# Side-chain swaps in a minibinder against a Sphingomonas ketosteroid isomerase-like protein

The target was a ketosteroid isomerase-like protein from Sphingomonas.

Target sequence: MLKLIAFTSLLAATGSAAAAAPADEAAKAIATTLDKFNAGDVQAFIDAHTADAVITDEFAPYLWSGEGSVKRWLDDYAKDAAARKIENGRVLHGRQTQASSFGERAYVVLPTTYCMTEAGIPKAGEGHMTFVMTQAAGSWKIAGWTYSAPSPTAYTSKQGKCGKAK

The site comprised target strand residues I121 and P122, the adjoining loop residues A119 and G120, and a loop stretch from T153 to K164 bearing Y155 and several lysines.

The starting design was a helical minibinder of 67 residues: SEEKKKMLIQLIDQVGALMDAMDEIEDAHEEKNGGKGNKKYSPKDQKKLDELDAEIDELDDLIEALN

A model of the two together, with the target as the first chain:
């Protein structure tokens, strides 16, 4: 006639299962970094990377590596934009399609739409960015990324929602 | 060509205006429903959204043809 009542802690279910996975935290750092780039906060964009981040992109010289790589990429991005009469470039980003971590590394893939105006014509290019992240001193930094997309074409509603520049 | 460029810009601007009109209907609906993901629009609003969407598809085809 005696029932053994196991004390189940209600507090065990309230907080610990909701902790963000390390890879999701890395993905949030990427989203913040792209938002800073889109806002023109050049220094915040640089500071989000490791000093020797490896960048692969679709315009010459295609590969940036070693100390100061992000600044060199930014300079070359600006030169390419000037030569092609590109204005209002910004990266719309979707929810990551993959985010995984191992130790102090994370691997994150997210869909992107690059929106811009080329010689007065609104254009868009849909693609993906792949990030390798490293964690140091409790903070996620970009160790490298690759931009993968075809060349932008005249904007249609099929290429994401570029919207109006505000 | 200069004429082709002007025509592309006009078509893209029209697509943008129609997308803005769709956004206004969607935003008003979300505000009325507490900003939730409720996608059950009134028959009037759904008809208008369908008409805007069809017009956008036609304009997108014209833009692609000129690209």

Its first helix faced target I121, Y155, K161 and K164, while its second helix and tail followed target T153 to K158. Throughout, residues numbered above 100 belong to the target and the rest to the binder. All structures and effects on binding were a prediction model's estimates, presumably reasonable but never measured. Each variant was made from and compared with the reference, meaning the best design up to that point.

(1) L8T+E64P replaced a first-helix leucine that grazed target A154 and a second-helix glutamate that formed a salt bridge with K158. The variant was far inferior by the score and could not be placed reliably on the target. Proline may have disrupted the second helix, although its effect was not separated from that of the threonine.

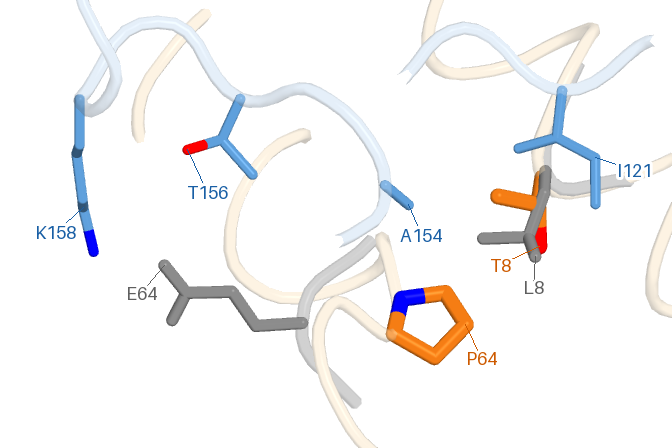
L8T+E64P near target I121, A154, T156 and K158, with old side chains in gray, new ones in orange and target residues in blue. Dashes in these pictures mark polar contacts in a single prediction; the discussion ignores those that don't recur across predictions.

(2) L8P changed only the leucine that grazed A154. By the score, this swap was far inferior, and the binder's position was uncertain. Because L8 made so little contact, the likely cause was damage to the helix: proline lacks the amide hydrogen needed for helical hydrogen bonding.

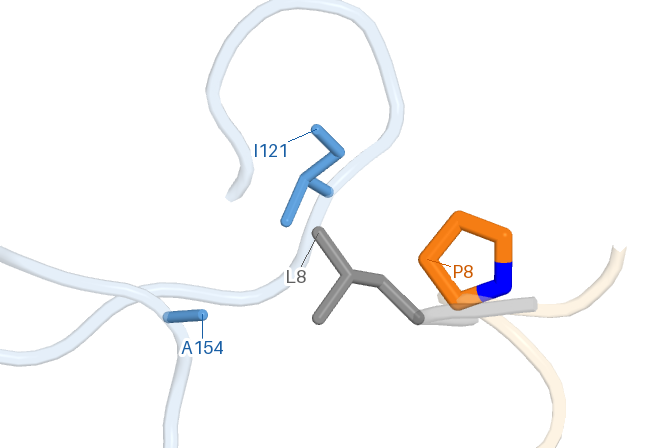
L8P beside target I121 and A154.

(3) L8A+I12H+D23G+N67D altered L8 together with I12, which lay against P122 and Y155, D23, which paired with K161, and the terminal N67, which touched T153 and hydrogen-bonded to the A154 backbone. The result was far inferior by the score, with no dependable arrangement of the complex. A polar histidine in a nonpolar contact and a flexible glycine within a helix were both plausible causes.

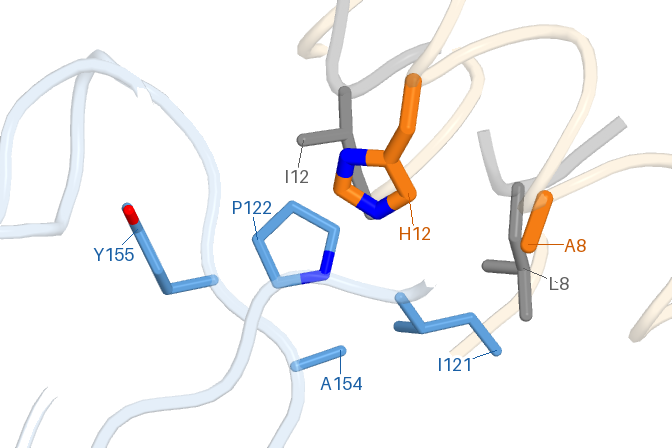
L8A+I12H with target I121, P122, A154 and Y155.

(4) G16M+D57K changed a residue in each helix, neither in consistent contact with the target. The variant proved far superior by the score and became the reference. M16 packed against Y155, G163 and K164, whereas K57 stayed out of the interface. Binder L8 also settled against I121 and A154, and V15 against S157, although the D61 salt bridge to K158 and the N67 hydrogen bond were lost. Methionine probably filled space left empty by glycine and steadied the helix, but neither swap was tested alone.

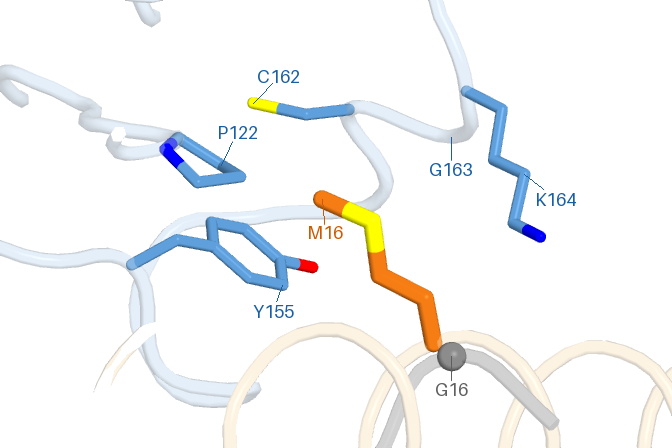
G16M among target P122, Y155, G163 and K164.

(5) I12M+D60T replaced the isoleucine on P122 and Y155 and a second-helix aspartate that touched T156 and hydrogen-bonded to the backbone and side chain of S157. This pair was far inferior by the score and gave no trustworthy placement. Threonine may have been unable to reproduce the carboxylate's hydrogen bonds, and the more flexible methionine may have added to the loss.

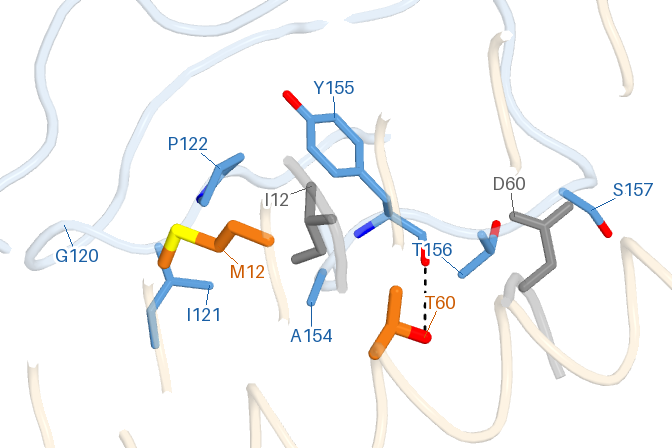
I12M+D60T with target P122, Y155, T156 and S157.

(6) N67Q lengthened the terminal residue, which in the reference only rested against A154. It was superior by the score and was carried forward. Q67 kept that contact and restored the hydrogen bond to the A154 backbone, presumably because the extra methylene gave the amide more reach.

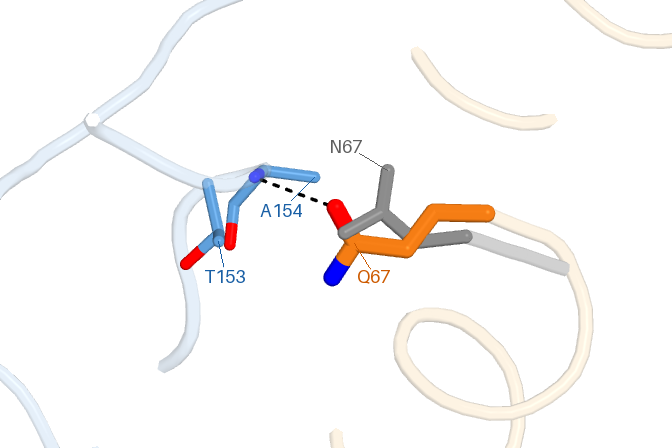
N67Q beside target T153 and A154.

(7) I12F+D23E+D60S+I63L changed the residues contacting P122 and Y155 (I12), K161 (D23), T156 and S157 (D60), and A154 and T156 (I63). By the score the variant was far inferior, and its binding mode was unresolved. As in variant 5, positions 12 and 60 had both changed, suggesting that at least one had strict requirements for shape or hydrogen bonding.

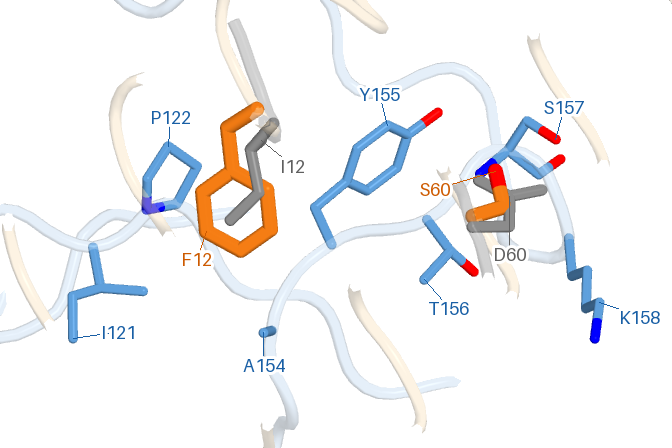
I12F+D60S with target P122, Y155, T156 and S157.

(8) I9V+D13E+A17D+M19Q lay entirely in the first helix. I9 had touched G120 and I121, D13 had brushed K164, A17 had no lasting contact, and M19 had lain against Y155, S157 and K161. The combination was superior by the score, and all four swaps entered the reference. D17 formed a salt bridge with K164, and Q19 hydrogen-bonded to Y155 while still touching K161. V9 retained I121, and E13 remained marginal. The new polar pairings with the lysine-rich loop probably explained the gain, though no swap could be credited individually.

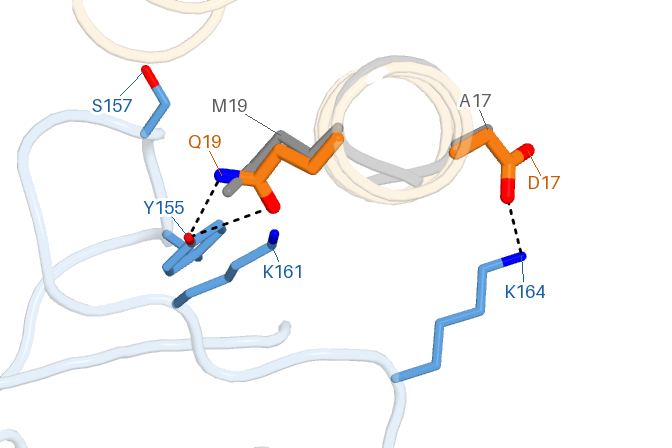
A17D+M19Q with target Y155, S157, K161 and K164.

(9) Q67Y put an aromatic ring in place of the glutamine bonded to the A154 backbone. The variant was about level by the score and was not kept. Y67 hydrogen-bonded to target K123 and touched T153 and A154, but the backbone bond disappeared, as did the contact of Q19 with K161. Gains and losses apparently cancelled.

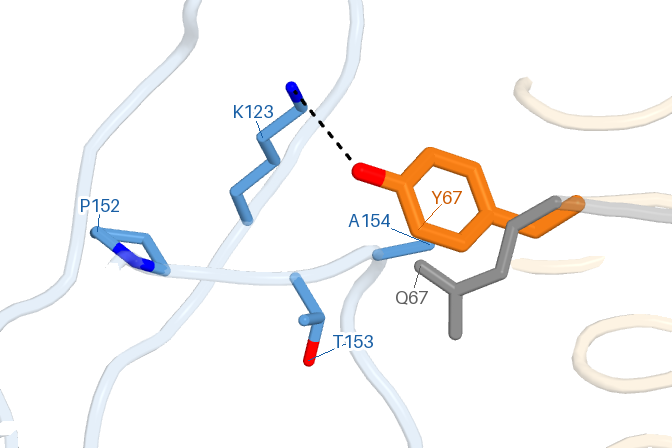
Q67Y near target K123, T153 and A154.

(10) L8F enlarged the leucine lying against I121 and A154. The score was essentially unchanged, so L8 stayed. F8 touched the same residues, while binder V9 gained contact with P122 and E13 with K164. The position seemed to have room for a larger hydrophobic group without benefiting from it.

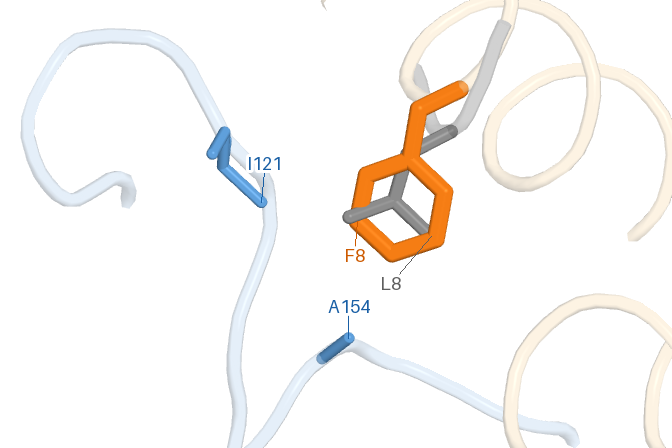
L8F beside target I121 and A154.

(11) M16E+Q19Y replaced the methionine on Y155, G163 and K164 and the glutamine bonded to Y155. The pair came out far inferior by the score. The binder shifted, with E16 hydrogen-bonding to S157 and Y19 to T156, and binder K5, L8 and V9 lost their respective contacts with A119, A154 and I121. A charge at position 16 probably suited the surface around Y155 poorly, and the bulky tyrosine may also have encouraged the shift.

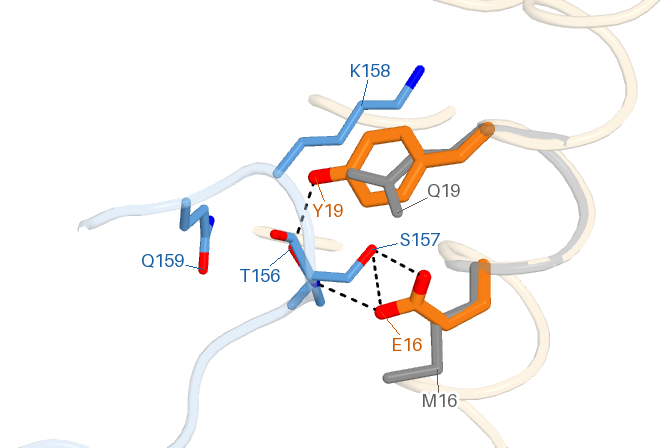
M16E+Q19Y with target T156, S157 and K158.

(12) M16Q+I63L exchanged the same methionine and a second-helix isoleucine that touched T156. It was far inferior by the score. Q16 still reached Y155 and K164 but not G163, L63 kept T156, and binder L8 lost I121 and A154. These modest changes only partly explained so large a drop, but together with variant 11 they suggested that position 16 needed a nonpolar side chain.

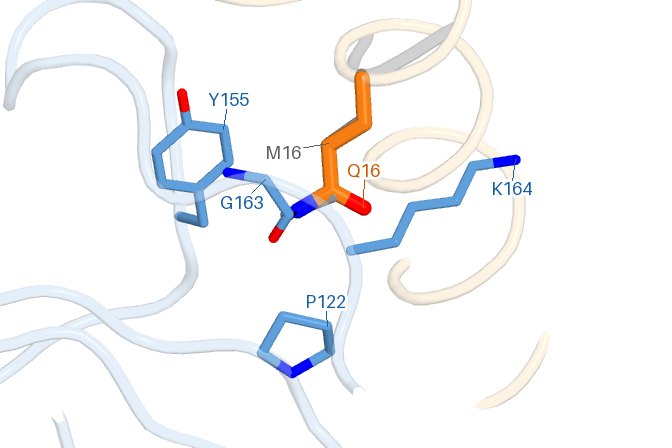
M16Q among target P122, Y155, G163 and K164.

(13) I12M+E64D changed the isoleucine on P122 and Y155 and shortened the glutamate paired with K158. By the score, the variant was inferior. D64 kept the salt bridge, whereas M12 left Y155 and lay against I121, P122 and A154. Binder L8 lost its contacts and Q67 its hydrogen bond, despite gains at E13, V15 and Q19. Methionine may have intruded on the surface that L8 had occupied.

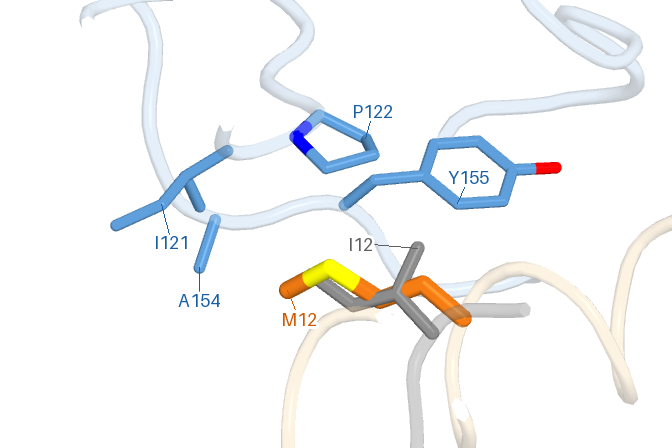
I12M with target I121, P122, A154 and Y155.

(14) M16F+A21E+D23T+K48A altered the methionine on Y155, the aspartate paired with K161, and two residues without regular target contacts. The variant was comparable by the score, and the reference stood. F16 kept the methionine's partners and added P122, T23 hydrogen-bonded to K161, and E21 and A48 remained outside the interface. Unless opposing effects cancelled, position 16 accepted another large nonpolar residue and position 23 a neutral polar one.

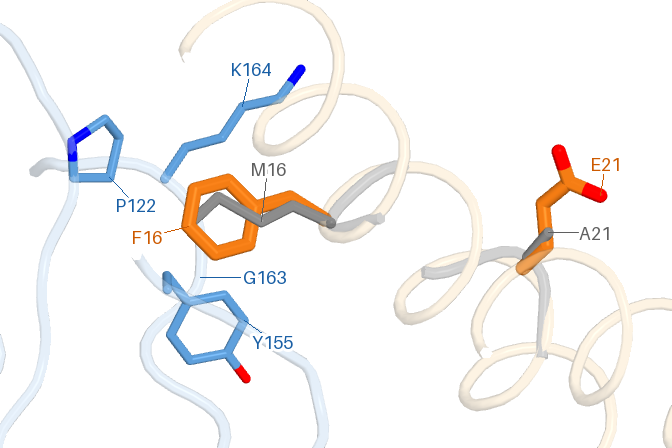
M16F+A21E with target P122, Y155, G163 and K164.

(15) E64L substituted leucine for the glutamate that bridged to K158. Neither clearly superior nor inferior by the score, it was not adopted. L64 rested against T156 instead, so the salt bridge was probably either worth little or offset by the new packing.

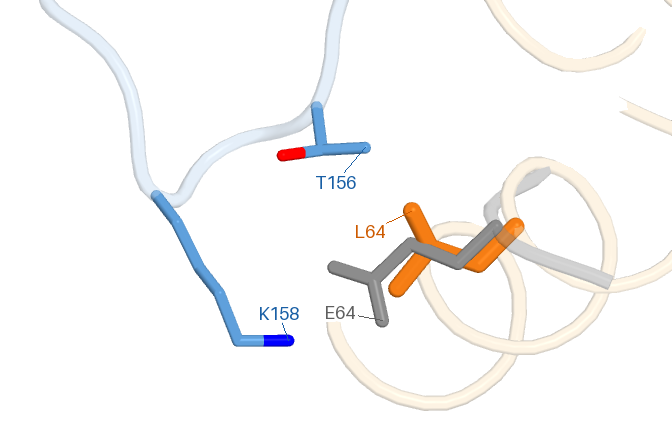
E64L beside target T156 and K158.

(16) Q19E+H29N+E30A+E64V changed the glutamine on Y155 and K161, two residues lacking stable target contacts, and the glutamate paired with K158. This variant was inferior by the score. E19 kept the Y155 hydrogen bond but touched S157 in place of K161, forming no salt bridge, and V64 only skimmed T156. Valine, which favors helices less than leucine does, may have given up the K158 pairing without compensation, although the other swaps could have contributed.

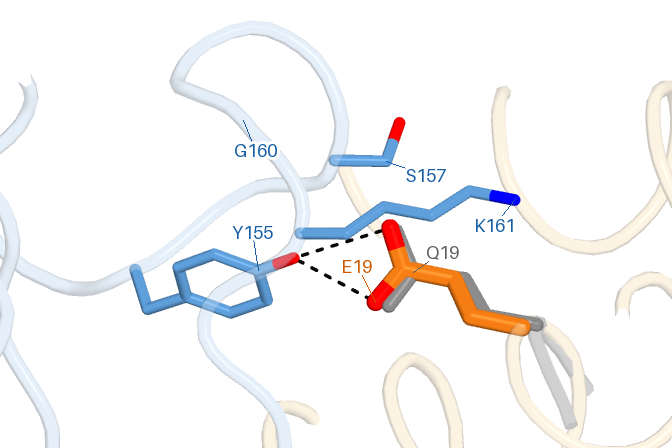
Q19E with target Y155, S157, G160 and K161.

The best design overall was variant 8, which carried I9V+D13E+G16M+A17D+M19Q+D57K+N67Q. It was far superior to the start by the score, and its interface was predicted with confidence.

Final sequence: SEEKKKMLVQLIEQVMDLQDAMDEIEDAHEEKNGGKGNKKYSPKDQKKLDELDAEIKELDDLIEALQ

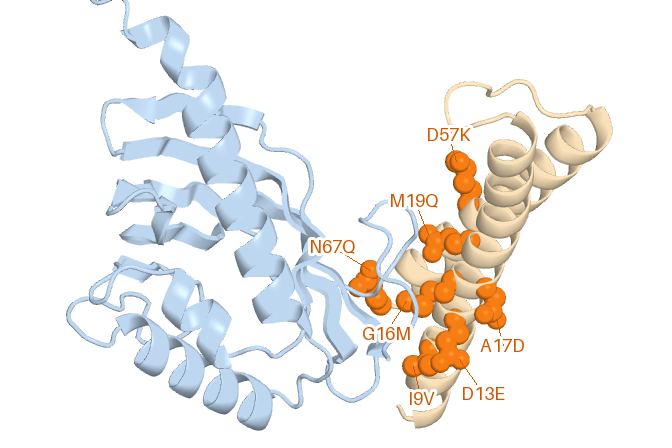
The final complex, with the target in pale blue, the binder in pale orange and side chains that differ from the start as orange spheres.

For this target, the predictions favored a nonpolar stripe on the binder's first helix, with L8 and V9 against target I121, I12 against P122 and Y155, and a large hydrophobic residue at position 16, methionine or apparently phenylalanine, against Y155, G163 and K164. Around it they favored polar partners for the target's loops: binder K5 for the A119 backbone, D17 for K164, Q19 for Y155, D23 for K161, D60 for S157 and Q67 for the A154 backbone. Binder I63 covered T156. Phenylalanine at position 8, leucine at 64 and tyrosine at 67 were tolerated without improving predicted binding.

The predictions disfavored proline within the helices, polar or charged residues at position 16, and replacement of I12, D60 or I63. Of these cautions, only proline at position 8 was tested alone, and the rest were inferred from combined swaps.